Student: Which surface of the target, a bacterial DUF3037 domain-containing protein, does this 64-residue minibinder cover?

Target: MTGLSPFSYALVRVVPRIERGECVNVGVLLFCKSRDFLALGVRIDDARLAAFSPGLDLGAVRAALAGWAGTCAGDGPAEGKSLGERFGWLTAPRSTIVQPGPTHLGLTGDPEAELARLVELLVG

Starting binder: SRLIRLYMTFKRKGRPVPIVGVVDADNRDETESGLAFVRTVIAVYPEAREVAADAERRFEELLQ

Co-folded model of the target and the binder:
Amino acid sequence: MTGLSPFSYALVRVVPRIERGECVNVGVLLFCKSRDFLALGVRIDDARLAAFSPGLDLGAVRAALAGWAGTCAGDGPAEGKSLGERFGWLTAPRSTIVQPGPTHLGLTGDPEAELARLVELLVG
Amino acid sequence: SRLIRLYMTFKRKGRPVPIVGVVDADNRDETESGLAFVRTVIAVYPEAREVAADAERRFEELLQ
Repeated sequence: MTGLSPFSYALVRVVPRIERGECVNVGVLLFCKSRDFLALGVRIDDARLAAFSPGLDLGAVRAALAGWAGTCAGDGPAEGKSLGERFGWLTAPRSTIVQPGPTHLGLTGDPEAELARLVELLVG
Repeated sequence: SRLIRLYMTFKRKGRPVPIVGVVDADNRDETESGLAFVRTVIAVYPEAREVAADAERRFEELLQ
């Protein structure tokens, strides 16, 4: 494929206190169907997270993000699901300390580079 | 500030999966956090050790 392909992305957020709704961005999940691409980008700053929420279990945050990477790879319940199904699963609303943001659309010629660019632009 | 991209790919049940880490190489807290994350991925998915070792090594070098 040459030219531009549609893609979807969502921010990946830490939400220490679900009832307050306050969040810190820690990554981007990006899906590009036409290029068979689903991947997770992360940018993590434990000191910033701890300053935001001093009681936050940073190990649990890291484990949850590792689980997101595993879902992209087809771990456990994601085995046998398409990349689009995995993206839909990860971006469904949930009440956990690591949550997706809203899904956004864009166009790209290179989804891996786009993912890195979005992390650089939106996280941190 | 010096943003760098660290790619980690691990093969799980036959399909490689990309993860890209972005870190400010001048920010020690981010570098330590990235290393802790790579080690967590290896701990959760031991089969990722070989493919994540380069990323782990890169983070360790930044901390020297």

Tutor: It covers the strand carrying target L40 and V42, plus neighbouring helices and loops. All structures and outcomes here are computed rather than measured.

Student: Let's compare each candidate with the parent sequence, meaning the best so far. Tell me if the binder mutations R12Y and Y45D compromise binding.

Tutor: Yes, severely, by prediction. Y12 rests against target A73 and D75 but loses arginine's salt bridge to D75, while Y45D gives up contact with target G70 and D75. Either mutation could be responsible.

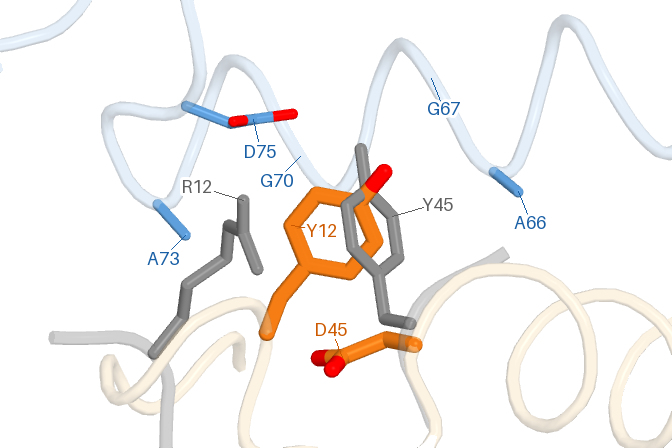
R12Y and Y45D near target G70, A73 and D75, with old side chains gray, new ones orange and target residues blue. Here and below, any dashes link polar atoms that lie close in one sampled model; the text goes by what most predictions agree on, which may be fewer bonds.

Student: How do R12H and E30A change binding?

Tutor: They leave predicted binding about as is. Histidine trades the salt bridge with target D75 for a hydrogen bond. Alanine loses a salt bridge to target R43 but also removes a like charge near target D45, so the effects may cancel.

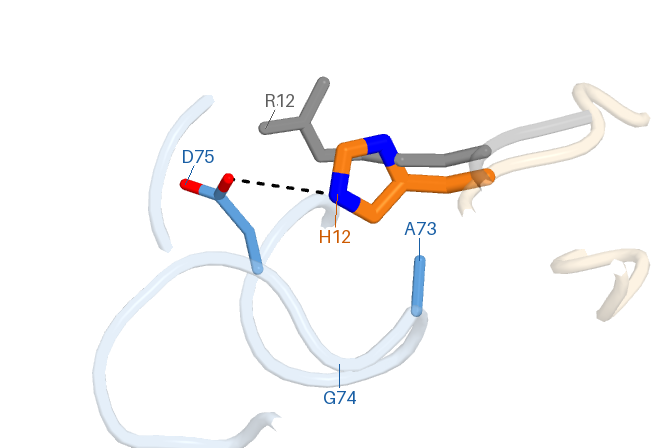
R12H beside target A73, G74 and D75.

Student: What's the likely effect of D29K with A36W?

Tutor: Likely a large loss in binding, according to the model. Binder D29 and A36 normally rest against target A47 and R62, respectively. Tryptophan may be too bulky, but this candidate has no reliable modelled placement to confirm that.

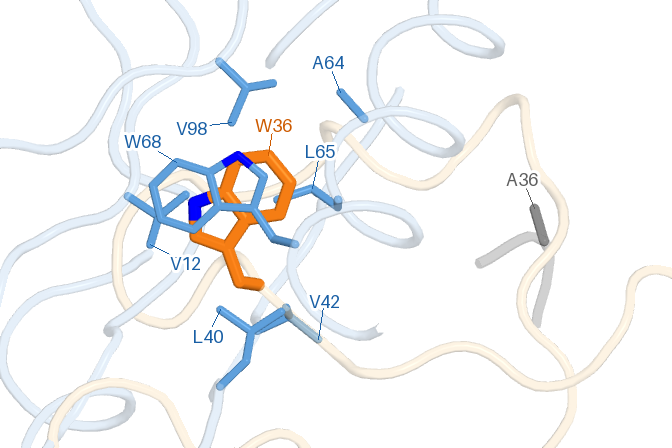
A36W laid onto the parent's pose, near target L40, V42, L65 and W68.

Student: Would V22E tighten or loosen the grip?

Tutor: Loosen it greatly in the model, with no dependable binding arrangement left. Binder V22 pairs backbones with target V42 and packs against R43, V119 and E120. An acid is probably costly to bury there, especially beside another acid.

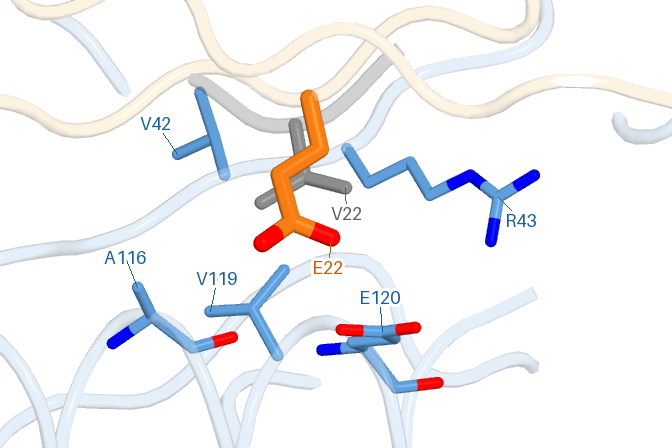
V22E among target V42, R43, V119 and E120.

Student: Briefly: Y45S and binding?

Tutor: Impairs it, by prediction. Serine still hydrogen-bonds to target D75, but the ring's packing against G70 and D75 disappears, as does binder R12's salt bridge. The hydroxyl alone seems insufficient.

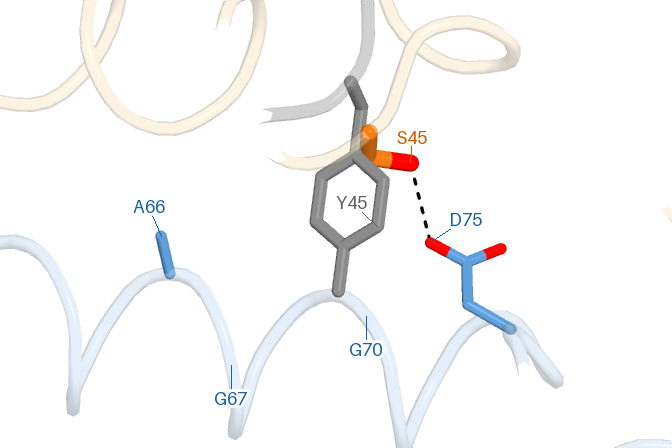
Y45S near target A66, G70 and D75.

Student: Will R15Y with V20W let the binder engage more strongly?

Tutor: No, far less strongly, the model suggests. R15Y removes a salt bridge to target D36. W20 keeps the backbone bonds to target L40 and V42 but exchanges contact with A116 for E112, which binder Y7 stops touching. Crowding and the missing charge could both matter.

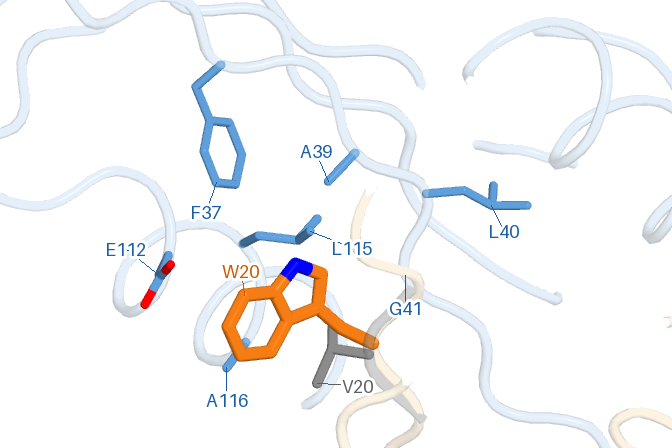
V20W among target L40, E112, L115 and A116.

Student: Do L3G and K13R compromise binding?

Tutor: Yes, predicted binding suffers. R13 preserves the salt bridge to target E79, whereas G3 loses leucine's contact with target E120. Glycine, which can also destabilize strands, is the likelier cause, though it isn't tested alone.

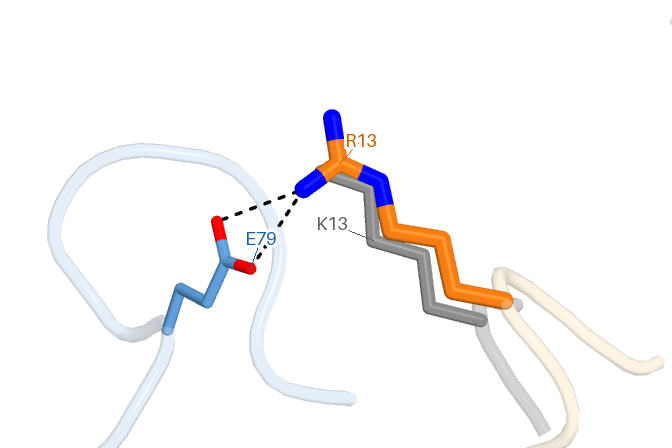
K13R beside target E79.

Student: What do R5L and I19Y do?

Tutor: They sharply erode predicted binding. L5 still touches target A116 but cannot form the salt bridge to E120. Binder I19 sits against target A69, whereas tyrosine merely grazes L40. The binder also shifts, perhaps to accommodate the ring.

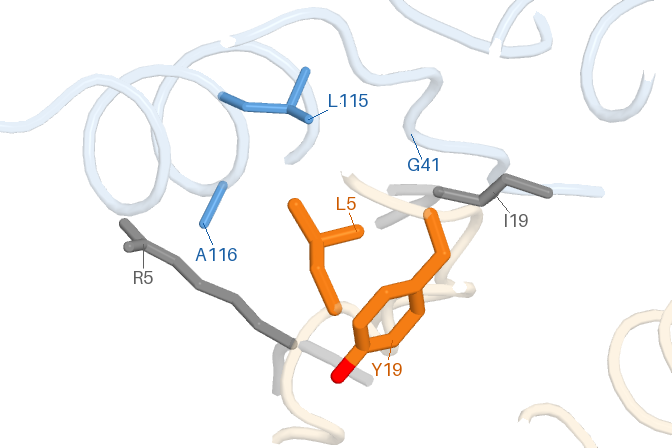
R5L and I19Y near target G41, L115 and A116, with the old binder laid onto the new pose.

Student: What should I expect from G21L?

Tutor: A gain in predicted binding. Glycine, in the binder's second strand, hardly reaches target V42. Leucine packs against it, presumably filling a hydrophobic gap. G21L joins the parent sequence.

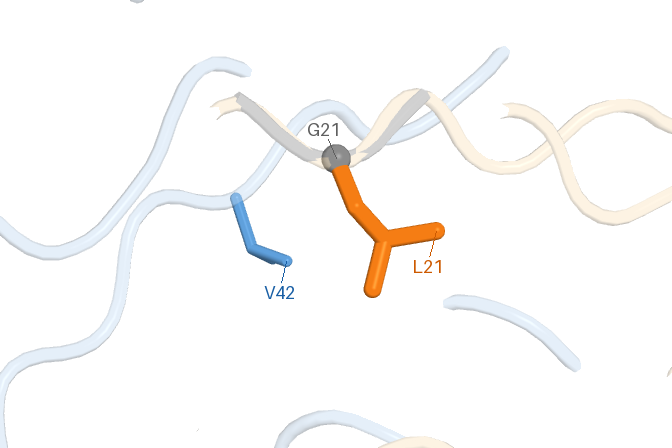
G21L beside target V42.

Student: Would E30N tighten or loosen the hold?

Tutor: Loosen it, by prediction. Binder E30 lies against target R43 and D45, forming a salt bridge with R43. Asparagine offers a hydrogen bond to target I44's backbone instead, apparently too little compensation.

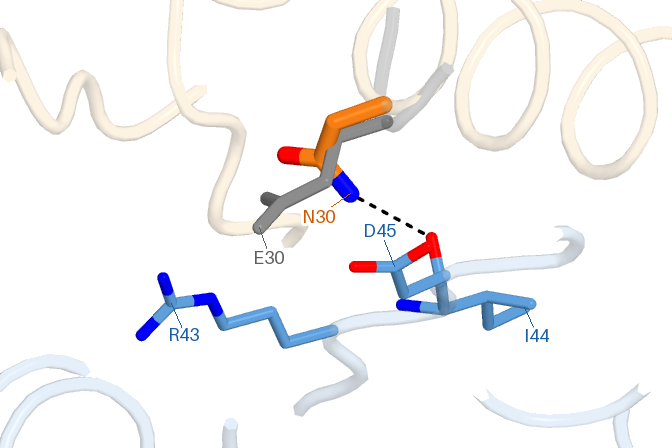
E30N near target R43, I44 and D45.

Student: Briefly: the binder's F37Q and binding?

Tutor: It impairs modelled binding. Glutamine retains contact with target I44, R62 and L65 and hydrogen-bonds to R62's backbone, but loses V42. This largely hydrophobic patch seems to prefer the ring.

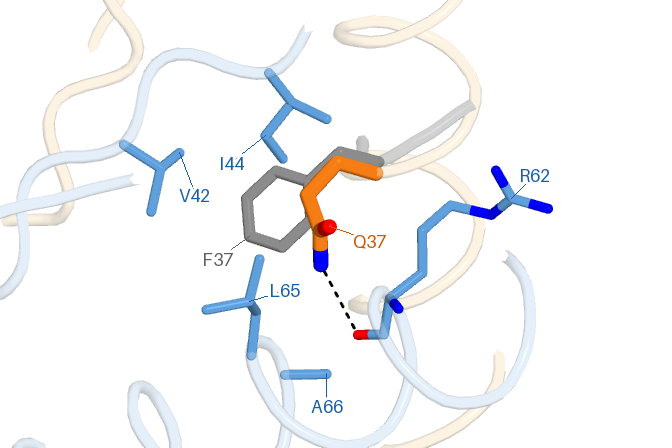
F37Q among target V42, I44, R62 and L65.

Student: Will V22S with E30K strengthen engagement?

Tutor: No, it is predicted to be much weaker. Serine keeps the backbone bond to target V42 but loses V119 and E120. Lysine gains a salt bridge to target D45 while replacing the one to R43 with likely repulsion. Both changes may contribute.

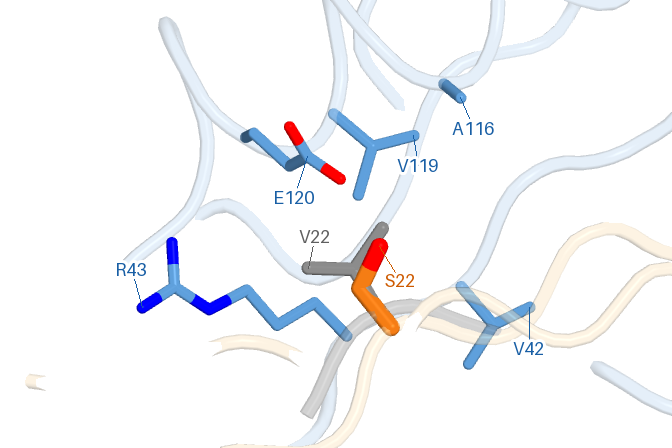
V22S among target V42, R43, V119 and E120.

Student: Tell me if D29S and V51A compromise binding.

Tutor: They don't; they strengthen it in the model. Binder D29 places an acid near target D45, whereas serine hydrogen-bonds to D45 and to A47's backbone. That plausibly explains the gain, although V51A, with no stable target contact before or after, could help indirectly. Both enter the parent sequence.

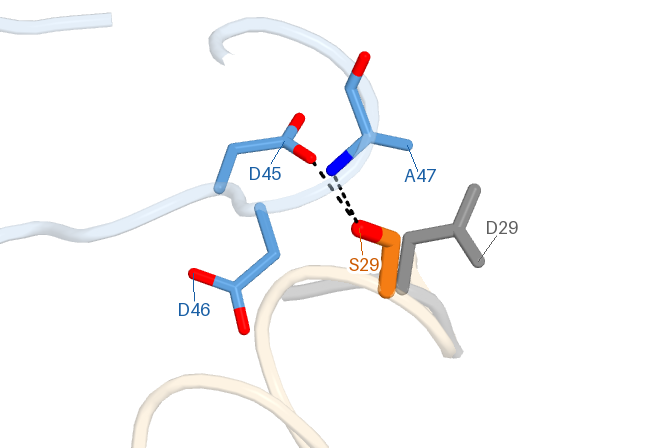
D29S beside target D45, D46 and A47.

Student: How do R5L and V20W change binding?

Tutor: They badly erode predicted binding, leaving no trustworthy structure of the complex. Removing the salt bridge to target E120 while adding bulk against L115 and A116 may be too disruptive. Neither mutation appears alone, so their shares are unclear.

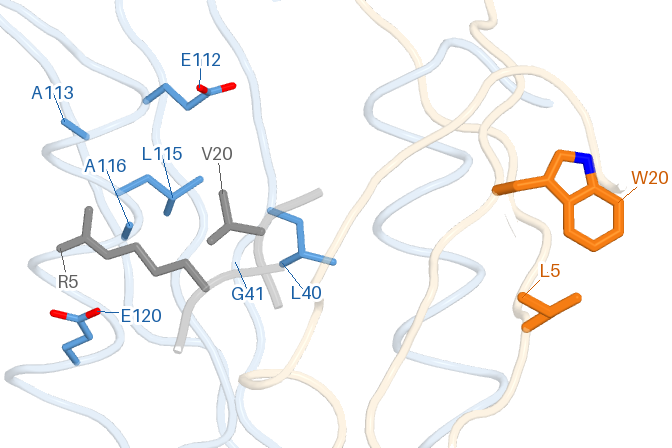
V20W and R5L laid onto the parent's pose, near target L115, A116 and E120.

Student: What's the likely effect of P18R with F59L?

Tutor: A predicted gain in binding. Arginine keeps proline's packing against target F37 and A39 and adds a backbone hydrogen bond with L40. Proline lacks a backbone NH, so replacing it plausibly extends the strand pairing. Binder position 59 makes no lasting contact either way, but its effect isn't isolated. The parent sequence takes both.

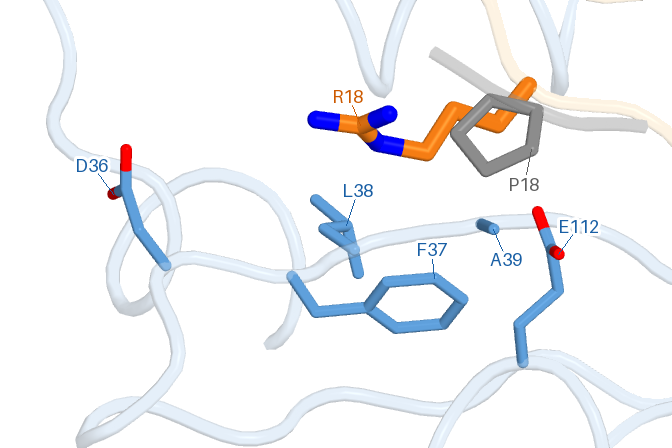
P18R near target F37, L38 and A39.

Student: Would Y7P with R12H tighten or loosen the grip?

Tutor: Neither, the model suggests. Proline only brushes target E112, where tyrosine packs, so that contact may be dispensable. Histidine again holds target D75 through a hydrogen bond instead of a salt bridge. The parent sequence stays.

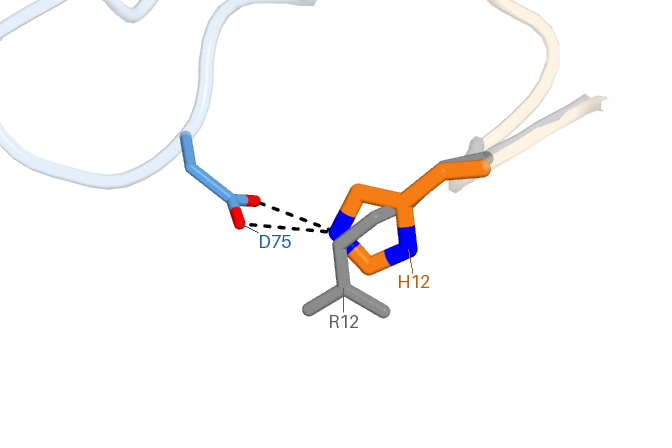
R12H beside target D75.

Student: Briefly: R18L with S33E?

Tutor: They impair predicted binding. Leucine preserves arginine's contacts and adds target E112. Glutamate gains a salt bridge to target R62 but loses serine's hydrogen bonds to D46, and binder S29 changes partners. Disturbing that network may be the cost, though the mutations aren't separated.

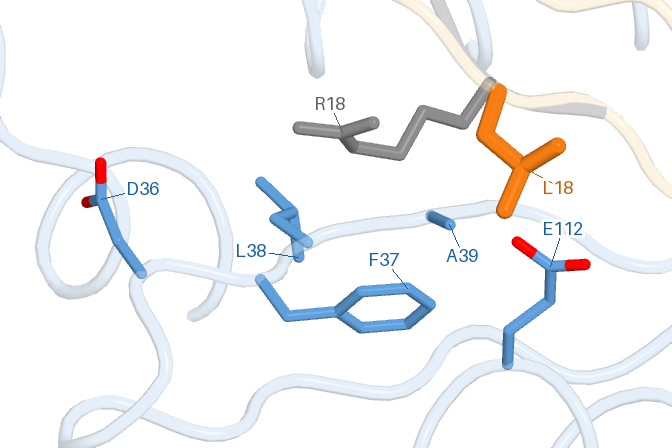
R18L near target F37, A39 and E112.

Student: Will R12K let the binder engage more strongly?

Tutor: No, about as strongly, by prediction. Lysine reproduces arginine's packing and salt bridge with target D75, so either positive side chain seems to serve.

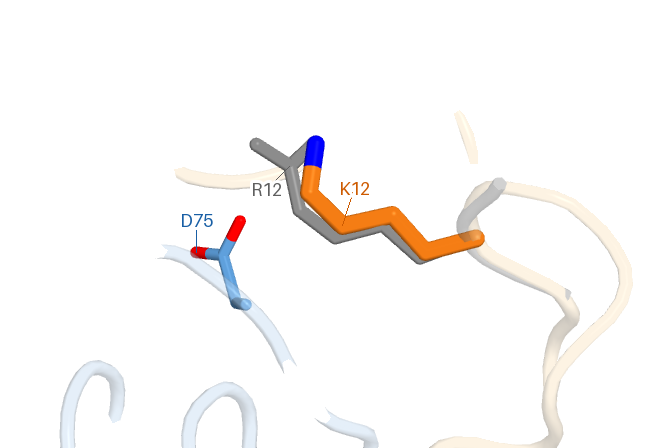
R12K beside target D75.

Student: Which design comes out best overall?

Tutor: The one carrying P18R, G21L, D29S, V51A and F59L. Its predicted binding is far better than the start's, and its interface is modelled with confidence.

Final binder: SRLIRLYMTFKRKGRPVRIVLVVDADNRSETESGLAFVRTVIAVYPEAREAAADAERRLEELLQ

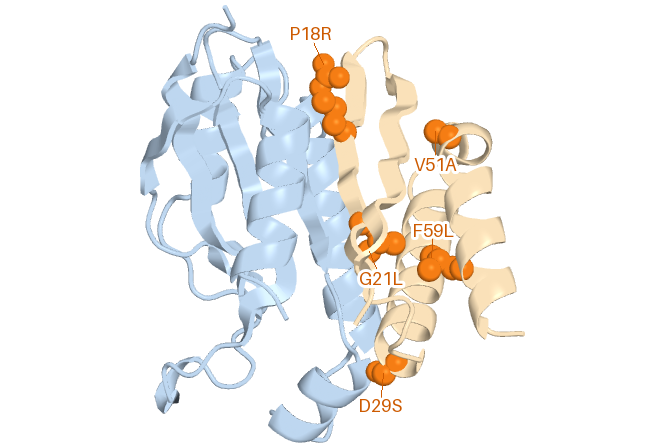
The final complex, with the target pale blue, the binder pale orange and side chains that differ from the start as orange spheres.

Student: So what does this target want from a binder?

Tutor: The predictions favor a strand that pairs with target L40 and V42, with a backbone NH available at binder position 18 and aliphatic side chains following it: I19, V20, L21 and V22. Beside that strand, they favor binder F37 on the hydrophobic patch around target V42, I44 and L65, and tyrosine at position 45.

Around this core, they favor small, neutral hydrogen-bonding residues at binder 29 and 33, facing target D45 and D46. They also support keeping binder L3 and R5 against target E120, and E30 against target R43, although alanine at 30 is tolerated alongside R12H. Position 12 can meet target D75 with arginine, lysine or histidine.

They disfavor an acid at binder 22, asparagine at 30, glutamine at 37 and serine at 45. Less certainly, because the evidence comes from paired mutations, they argue against bulky aromatics at 19, 20 and 36, serine at 22 and glutamate at 33.